The target is the terminase large subunit, or possibly one domain of it.

Target sequence: MSLDKEIYEALTGDKLSVEEKKALLNMLKERDQWRKYNKMLAFKAYDFQKKFYAAGLKHRFRFLCAANRVGKSYSEAYEFACHVTGRYPTWWTGYRFNRPILAWAVGITGDSTRKALQKELFGTPIGKDMNLIGTGGIPRDAIVFDTIERDGNKLQIVQI

Starting minibinder sequence: QTTIFMADLKLKPLPKDASEEEREKFFEEVLKEIEKEKKEKGLTGPPPVLHYDKGGFKYVTFQ

This is the structural model for those sequences.
Amino acid sequence: MSLDKEIYEALTGDKLSVEEKKALLNMLKERDQWRKYNKMLAFKAYDFQKKFYAAGLKHRFRFLCAANRVGKSYSEAYEFACHVTGRYPTWWTGYRFNRPILAWAVGITGDSTRKALQKELFGTPIGKDMNLIGTGGIPRDAIVFDTIERDGNKLQIVQI
Amino acid sequence: QTTIFMADLKLKPLPKDASEEEREKFFEEVLKEIEKEKKEKGLTGPPPVLHYDKGGFKYVTFQ
């Protein structure tokens, strides 16, 4: 039985007091908040993704041809997040930057492509709410908020 | 400190059924636009690493 299923059964059953259920609910809220800002740590790569990342050692250009439903867009955002944070998983066999870098996140087909890329890297924008920055592939604790340059809802320069 | 630049390039998207030759020509065109932008911002460094899907480029990295 998974931990999540055990927690659900404890909250809906009669084994815990009201105060114990409240404490468990508060712990779940804190866990969910942490997960929201640390999606990078939960990424589990398929073999085709690992092959794509490994190809970065030898090729300047890589083209990911995969069906959209298999997480294609996040596959590329994950690698970008690894490179800009310097935080690589233990299975990483691709290229590693071991120092700060300059990186471009580039859209070709206008604002909708750029909005999708920004969402995948930094998270869903809601007006000017900076609290949602860090809910994408790049963890919130890696982002230097004081130096963000933006134009309305468009992030232009972000330092890590 | 790593710096991320967010940019949109005004280029015609690569078709889904592009040949390898068409993809290479397209990537050269993208590199030219990025090098132009690097010069305008007074930046230097090694050639970018490009990542592309059929909906458009997602990101580019430098050393």

Nothing here was measured experimentally: all structures and effects on binding are computational predictions.

The predicted outcome of L9E/K10Y is a loss of binding relative to the starting design. The binder's Leu9, in the loop after its first strand, rests against the target's Val106 and Ile108 and forms a backbone hydrogen bond with Gly107. Glu9 holds no steady contact, plausibly because a carboxylate is ill suited to that nonpolar surface. Position 10 only grazes the target as either lysine or tyrosine.

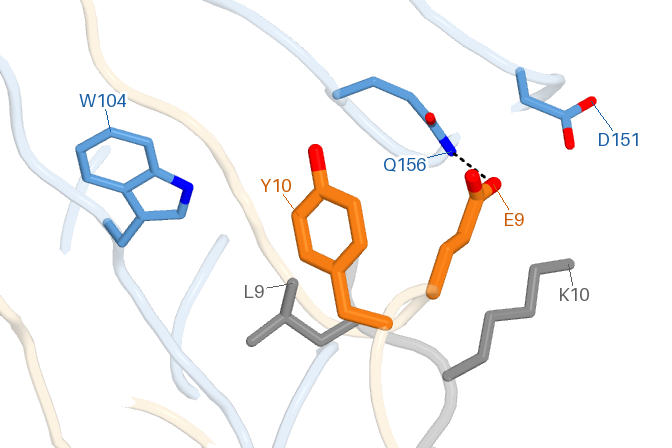
L9E/K10Y near target Trp104, Asp151 and Gln156, with the old binder laid onto the new pose; old side chains are gray, new ones orange and target residues blue. Throughout, dashed lines are the polar contacts of just the one model drawn; the text goes by what most predictions agree on, which may be fewer bonds.

Relative to the starting design, L43M/F57A seems in the prediction to leave complex formation unaffected. The binder's loop residue 43 exchanges the target's Trp104 for Leu102, while alanine in the third strand largely gives up the contact between Phe57 and target Ile108. A new contact between binder Ile34 and target Val106 may compensate. Neither substitution is kept.

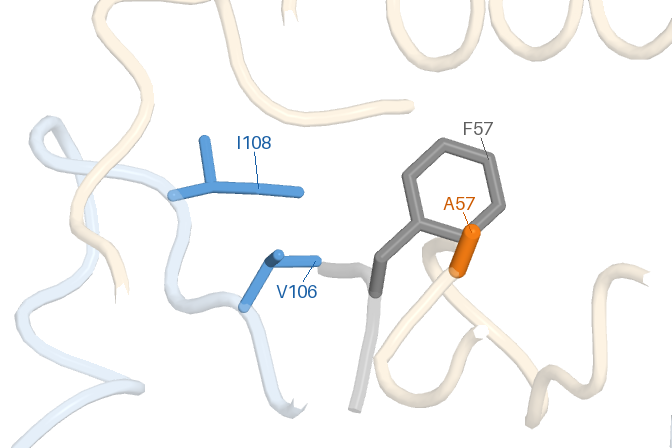
F57A beside target Val106 and Ile108.

The computed binding outcome for F5Y/D8S, again compared with the starting design, is a wash. Both positions lie in the binder's first strand. Like phenylalanine, Tyr5 pairs through its backbone with the target's Ala103 and Ala105 and lies against Trp104 and Ile157. Ser8 touches target Arg114 as aspartate did. These preserved contacts fit the outcome, and the starting design stays.

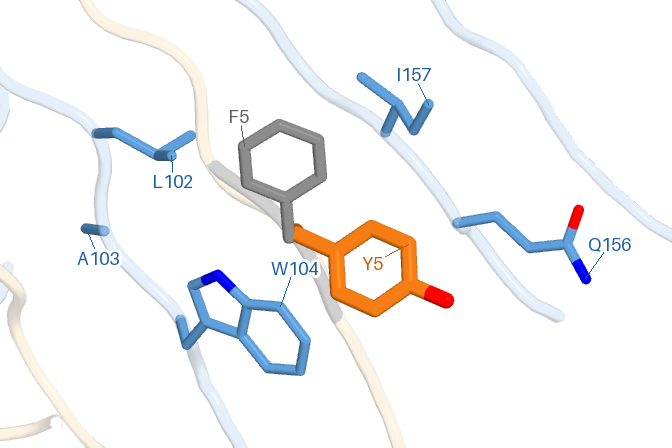
F5Y with target Ala103, Trp104 and Ile157.

With L9M/F62L in place, predicted binding is about the same as for the starting design. Met9 retains the target's Val106 and Gly107 but releases Ile108. In the binder's third strand, Leu62 meets target Phe97, whereas Phe62 touched Trp104 and paired with the backbone of Leu102. Both replacements remain hydrophobic, which may explain the tolerance, but neither is adopted.

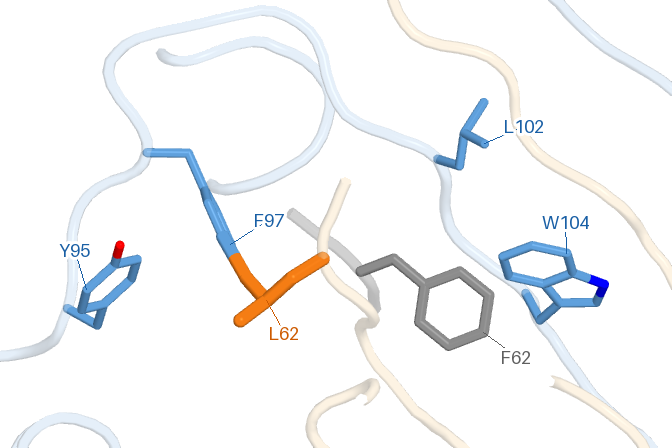
F62L among target Tyr95, Phe97, Leu102 and Trp104.

Applied to the starting design, T3D/L9H is predicted to be detrimental to binding. Asp3 preserves the first strand's backbone bonds to target Ile101 and Ala103, adding contact with Leu102 and a hydrogen bond to Gln159. His9 still touches target Val106 and Ile108 but loses the backbone bond to Gly107. That loss is a possible cause, although the two substitutions cannot be separated.

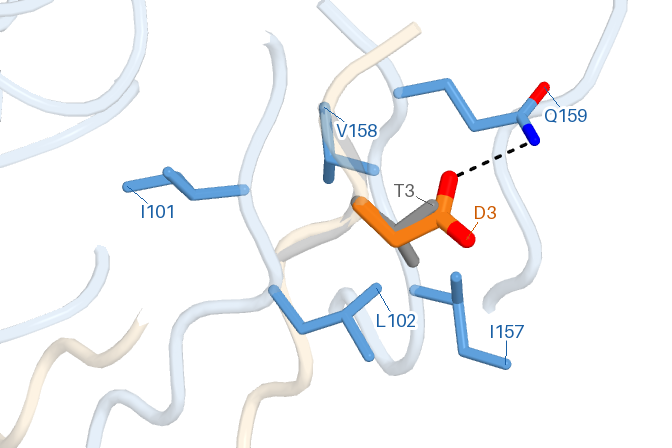
T3D near target Ile101, Leu102 and Gln159.

The predicted outcome of L50R/Y59F is a gain in binding. In the binder's second strand, Leu50 paired with the backbone of target Arg62. Arg50 instead hydrogen-bonds to the backbone of Gly56 and lies against Tyr95 and Phe97, a setting that suits a long side chain with a flat, hydrogen-donating tip. Phe59, in the third strand, makes only light contacts, whereas tyrosine rested on target Glu76 and Phe80. The contacts point toward arginine without isolating its effect, and both substitutions enter the best design so far.

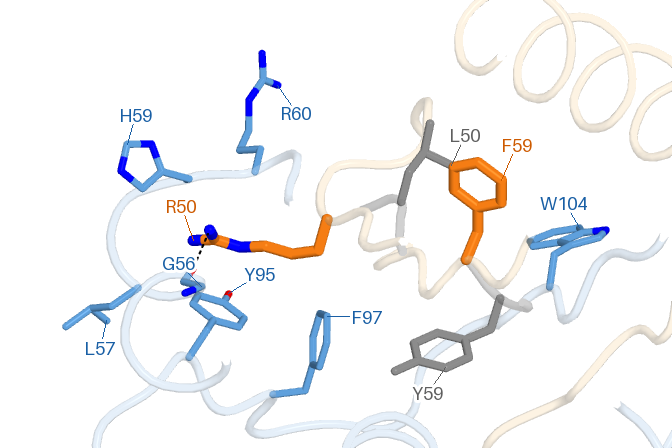
Y59F and L50R with target Gly56, Tyr95, Phe97 and Trp104.

Relative to this new best design, L9I/F62Q seems strongly to disfavor complex formation in the model. Ile9 keeps the target's Val106 and Gly107 but loses the hydrogen bonds to Thr109 that Leu9 now makes. Gln62 gains a backbone bond to target Leu102 while abandoning Phe97 and Ile101, against which Phe62 has settled. Branching near the loop's backbone and a polar amide at a hydrophobic site could each be costly.

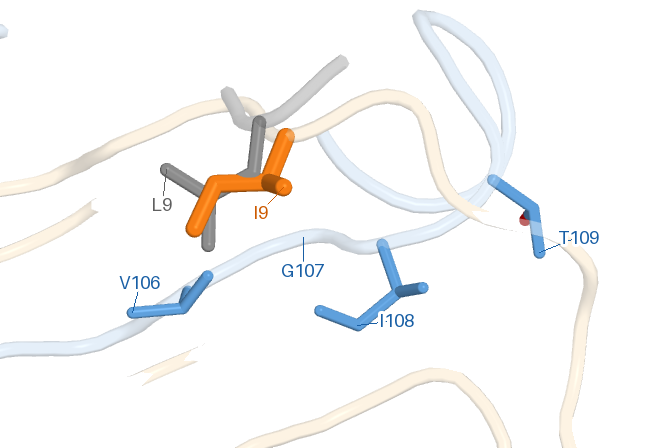
L9I beside target Val106, Gly107, Ile108 and Thr109.

The computed binding outcome for F59Y/F62R, against the best design so far, is a large loss. The complex cannot be placed reliably, so new contacts are unknown. Since the starting design accommodated Tyr59, suspicion falls more on Arg62, which replaces the ring next to target Phe97 and Ile101 with a charged group.

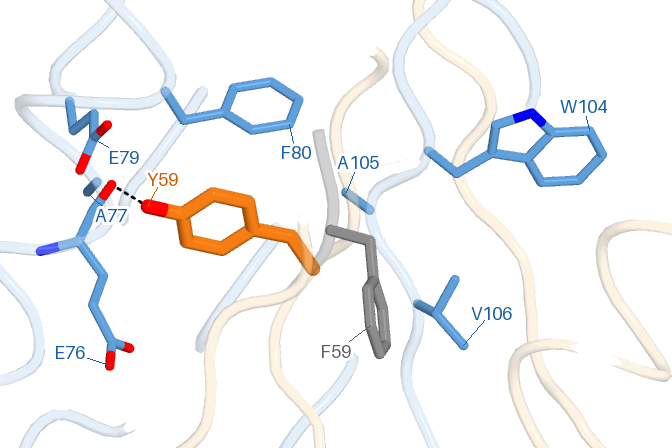
F59Y with target Glu76, Phe80, Trp104 and Val106.

With T2F/L9F in place, predicted binding is far weaker than for the best design so far, and no dependable arrangement of the complex emerges. The binder's Thr2, at the start of the first strand, nestles among target Val84, Ile101 and Ile160, and hydrogen-bonds to the backbone of Ile101. Phenylalanine lacks the hydroxyl for that bond and may crowd the site. A ring at position 9 could also disturb the loop beside target Val106.

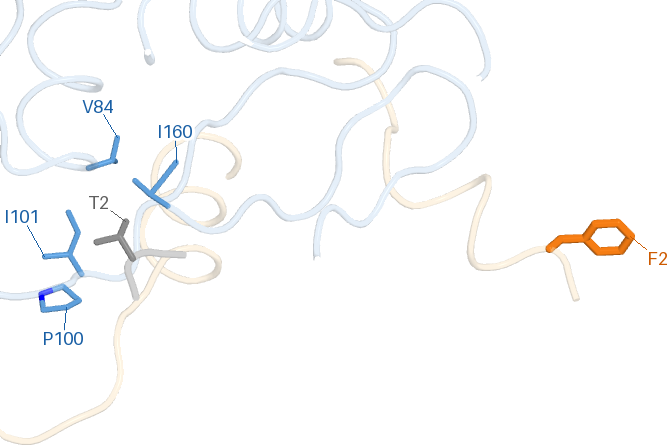
T2F near target Val84, Ile101 and Ile160, with the variant laid onto the earlier design's pose.

Applied to the best design so far, T2Y/F59W is predicted to be highly detrimental to binding. Again the modelled placement is too uncertain to interpret. Tyrosine carries a hydroxyl, but probably too far out to replace that of the binder's Thr2. Trp59 also adds bulk where phenylalanine only brushed target Trp104 and Val106.

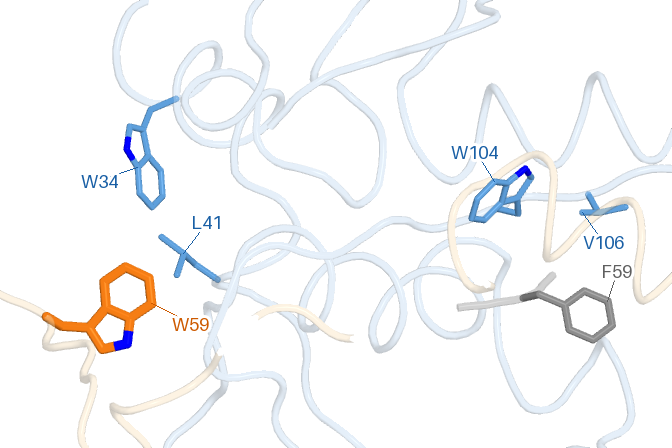
F59W with target Trp34, Leu41, Trp104 and Val106, with the variant laid onto the earlier design's pose.

The predicted outcome of R23H/K54R is no real change in binding, and the pair is not retained. His23, in the binder's helix, touches target Phe63 just as arginine did. Arg54, in the second strand, loses contact with target Leu64 but stays against Glu76, so a positive charge remains beside that acidic residue.

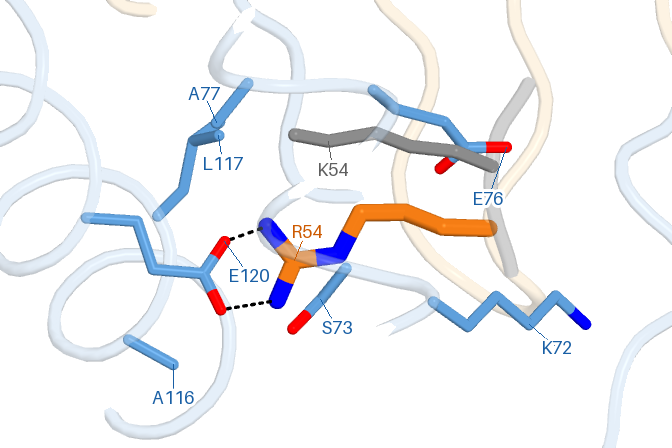
K54R near target Lys72, Glu76 and Glu120.

Relative to the best design so far, T3V/R50E seems in the prediction to disfavor complex formation sharply. Val3 maintains the strand pairing and adds contacts with target Leu102 and Gln159. Glu50, however, loses arginine's hold on target Gly56, Tyr95 and Phe97, and merely skims Arg60 and Phe61. The neighboring binder His51 also loses its backbone bond to target Arg60. Glutamate cannot donate arginine's hydrogen bond, making it the likelier cause.

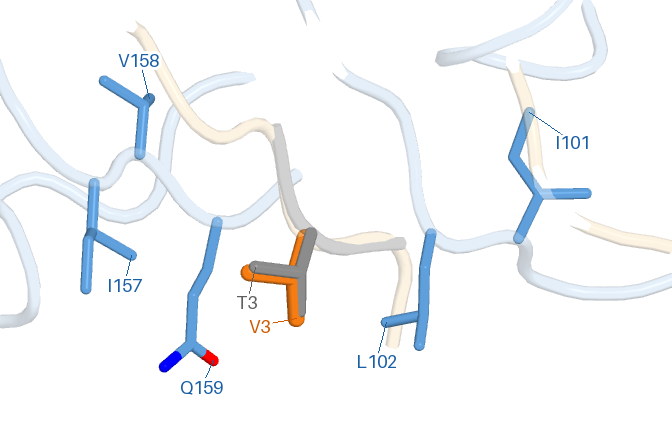
T3V beside target Ile101, Leu102 and Gln159.

The computed binding outcome for F5Y/D53M, compared with the best design so far, is a gain. Tyr5 again reproduces the contacts of phenylalanine. Met53 keeps the second strand's backbone bonds to target Arg62 and Leu64 and its contact with Phe63, and additionally reaches Ile108. Replacing a charge with a flexible hydrophobic chain between these nonpolar residues is a plausible explanation, even though binder Asp8 loses its salt bridges to target Arg114 and Lys154. Both substitutions are carried forward.

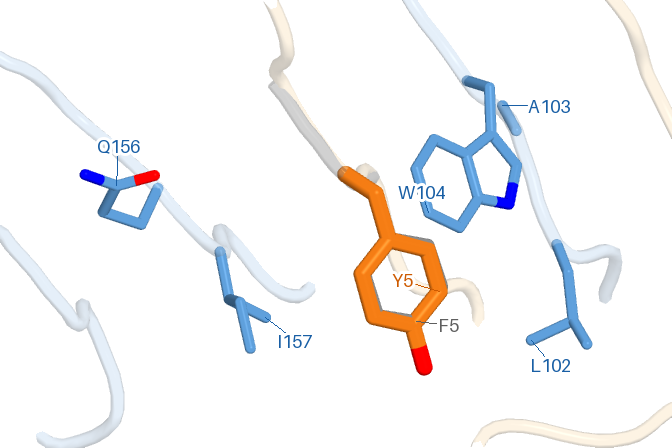
F5Y beside target Leu102, Trp104 and Ile157.

With K38Y/R50I in place, predicted binding is much weaker than for the best design so far. Tyr38, in the binder's helix, keeps lysine's contact with target Trp104 and adds Leu102. Ile50 rests on target Phe61, giving up arginine's hydrogen bond to Gly56 and its contacts with Arg60, Tyr95 and Phe97. Those interactions appear to outweigh any repulsion between binder Arg50 and target Arg60.

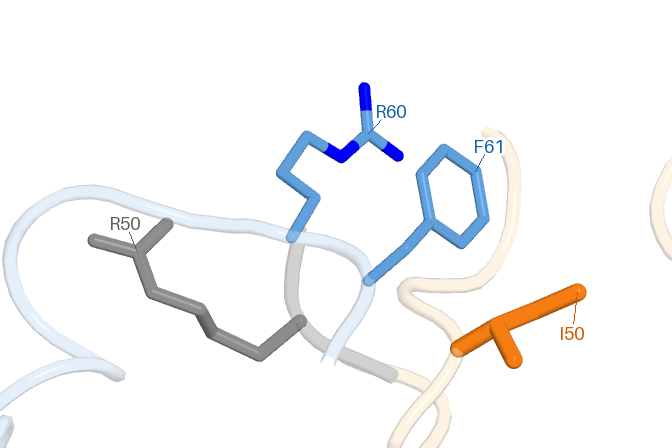
R50I with target Arg60 and Phe61, with the old binder laid onto the new pose.

Applied to the best design so far, D8S/Q63W is predicted to be beneficial for binding. The binder's Asp8 now sits close to the like-charged target Asp111, and serine replaces that pairing with a hydrogen bond. At the binder's C-terminus, Trp63 preserves glutamine's interactions with target Arg99 and Leu102 and adds contact with Trp104. Both relief of repulsion and aromatic packing may contribute. D8S was part of a neutral pair earlier, when Asp8 touched only target Arg114, so its value may depend on context. Both substitutions are kept.

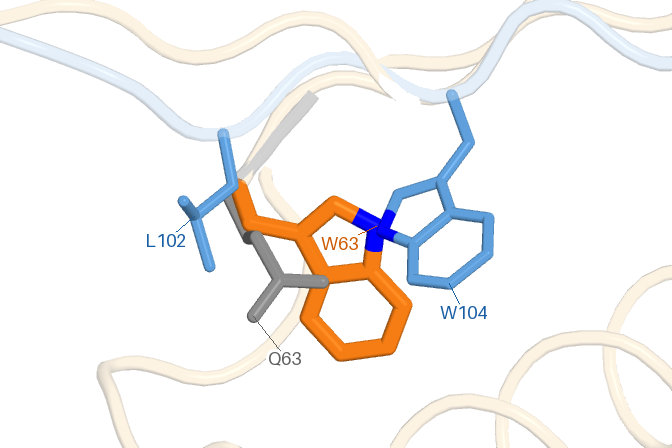
Q63W beside target Leu102 and Trp104.

The predicted outcome of K54G/T61I is a large loss of binding. Glycine removes the binder's Lys54 salt bridge to target Glu76 and most of its contact with Leu64, and may loosen the second strand. Ile61, in the third strand, pairs with and touches target Trp104 just as threonine did. Position 54 is thus the likelier cause, consistent with the earlier tolerance of arginine there.

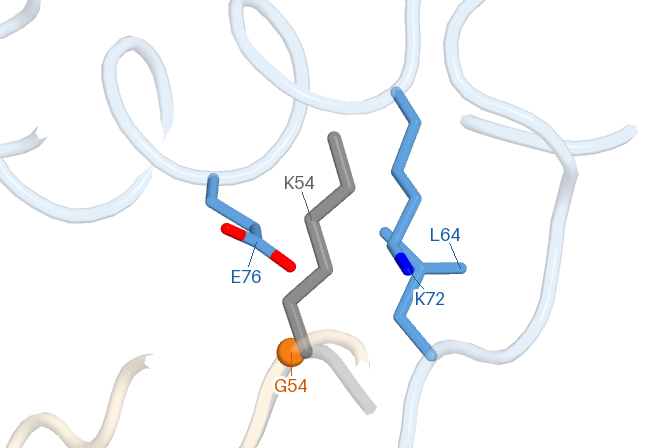
K54G near target Leu64, Lys72 and Glu76.

Relative to the best design so far, T2N/V49K seems in the model to disfavor complex formation strongly, leaving no trustworthy placement. Asparagine is small but lacks threonine's methyl group and branched shape, so the site between target Val84, Ile101 and Ile160 may select for fit as well as size. Lys49 also introduces a charge where the second strand's valine lay against target Tyr95 and Phe97.

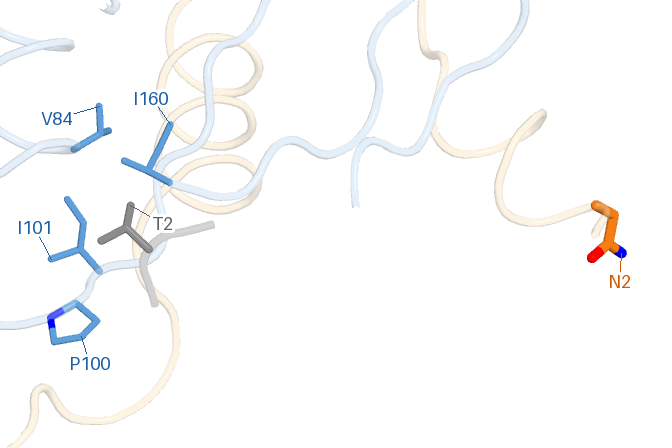
T2N near target Val84, Ile101 and Ile160, with the variant laid onto the earlier design's pose.

The best design overall combines F5Y/D8S/L50R/D53M/Y59F/Q63W. It is predicted to bind far better than the starting design, with a confidently modelled interface.

Final sequence: QTTIYMASLKLKPLPKDASEEEREKFFEEVLKEIEKEKKEKGLTGPPPVRHYMKGGFKFVTFW

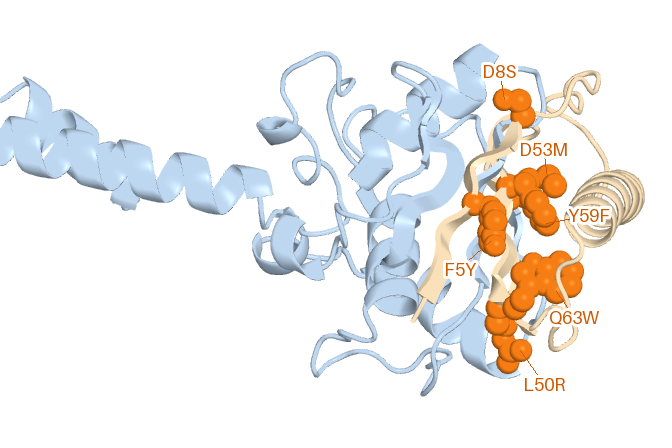
The whole final complex, with the target pale blue, the binder pale orange and side chains that differ from the start as orange spheres.

The predictions favor a binder whose strands pair with the target's backbone along Ile101 to Gly107, Gln156 to Ile160, and Arg60 to Leu64. On this framework, they favor threonine at binder position 2, to combine close packing with a hydrogen bond, and leucine at position 9 against target Val106 and Ile108, with methionine tolerated. Binder position 50 appears best served by arginine reaching target Gly56 and Tyr95, position 53 by methionine against Phe63 and Ile108, and position 54 by a positive charge beside Glu76. Binder position 62 suits a hydrophobic residue near target Phe97. The final model also supports aromatic rings at binder positions 5 and 63 against target Trp104, and a small, neutral hydrogen-bonding residue at position 8 beside Asp111.

Because substitutions came in pairs, these preferences remain inferences. With that reservation, the predictions argue against aromatic residues or asparagine at binder position 2; glutamate, histidine, isoleucine or phenylalanine at 9; glutamate or isoleucine at 50; glycine at 54; and polar or charged side chains at 62.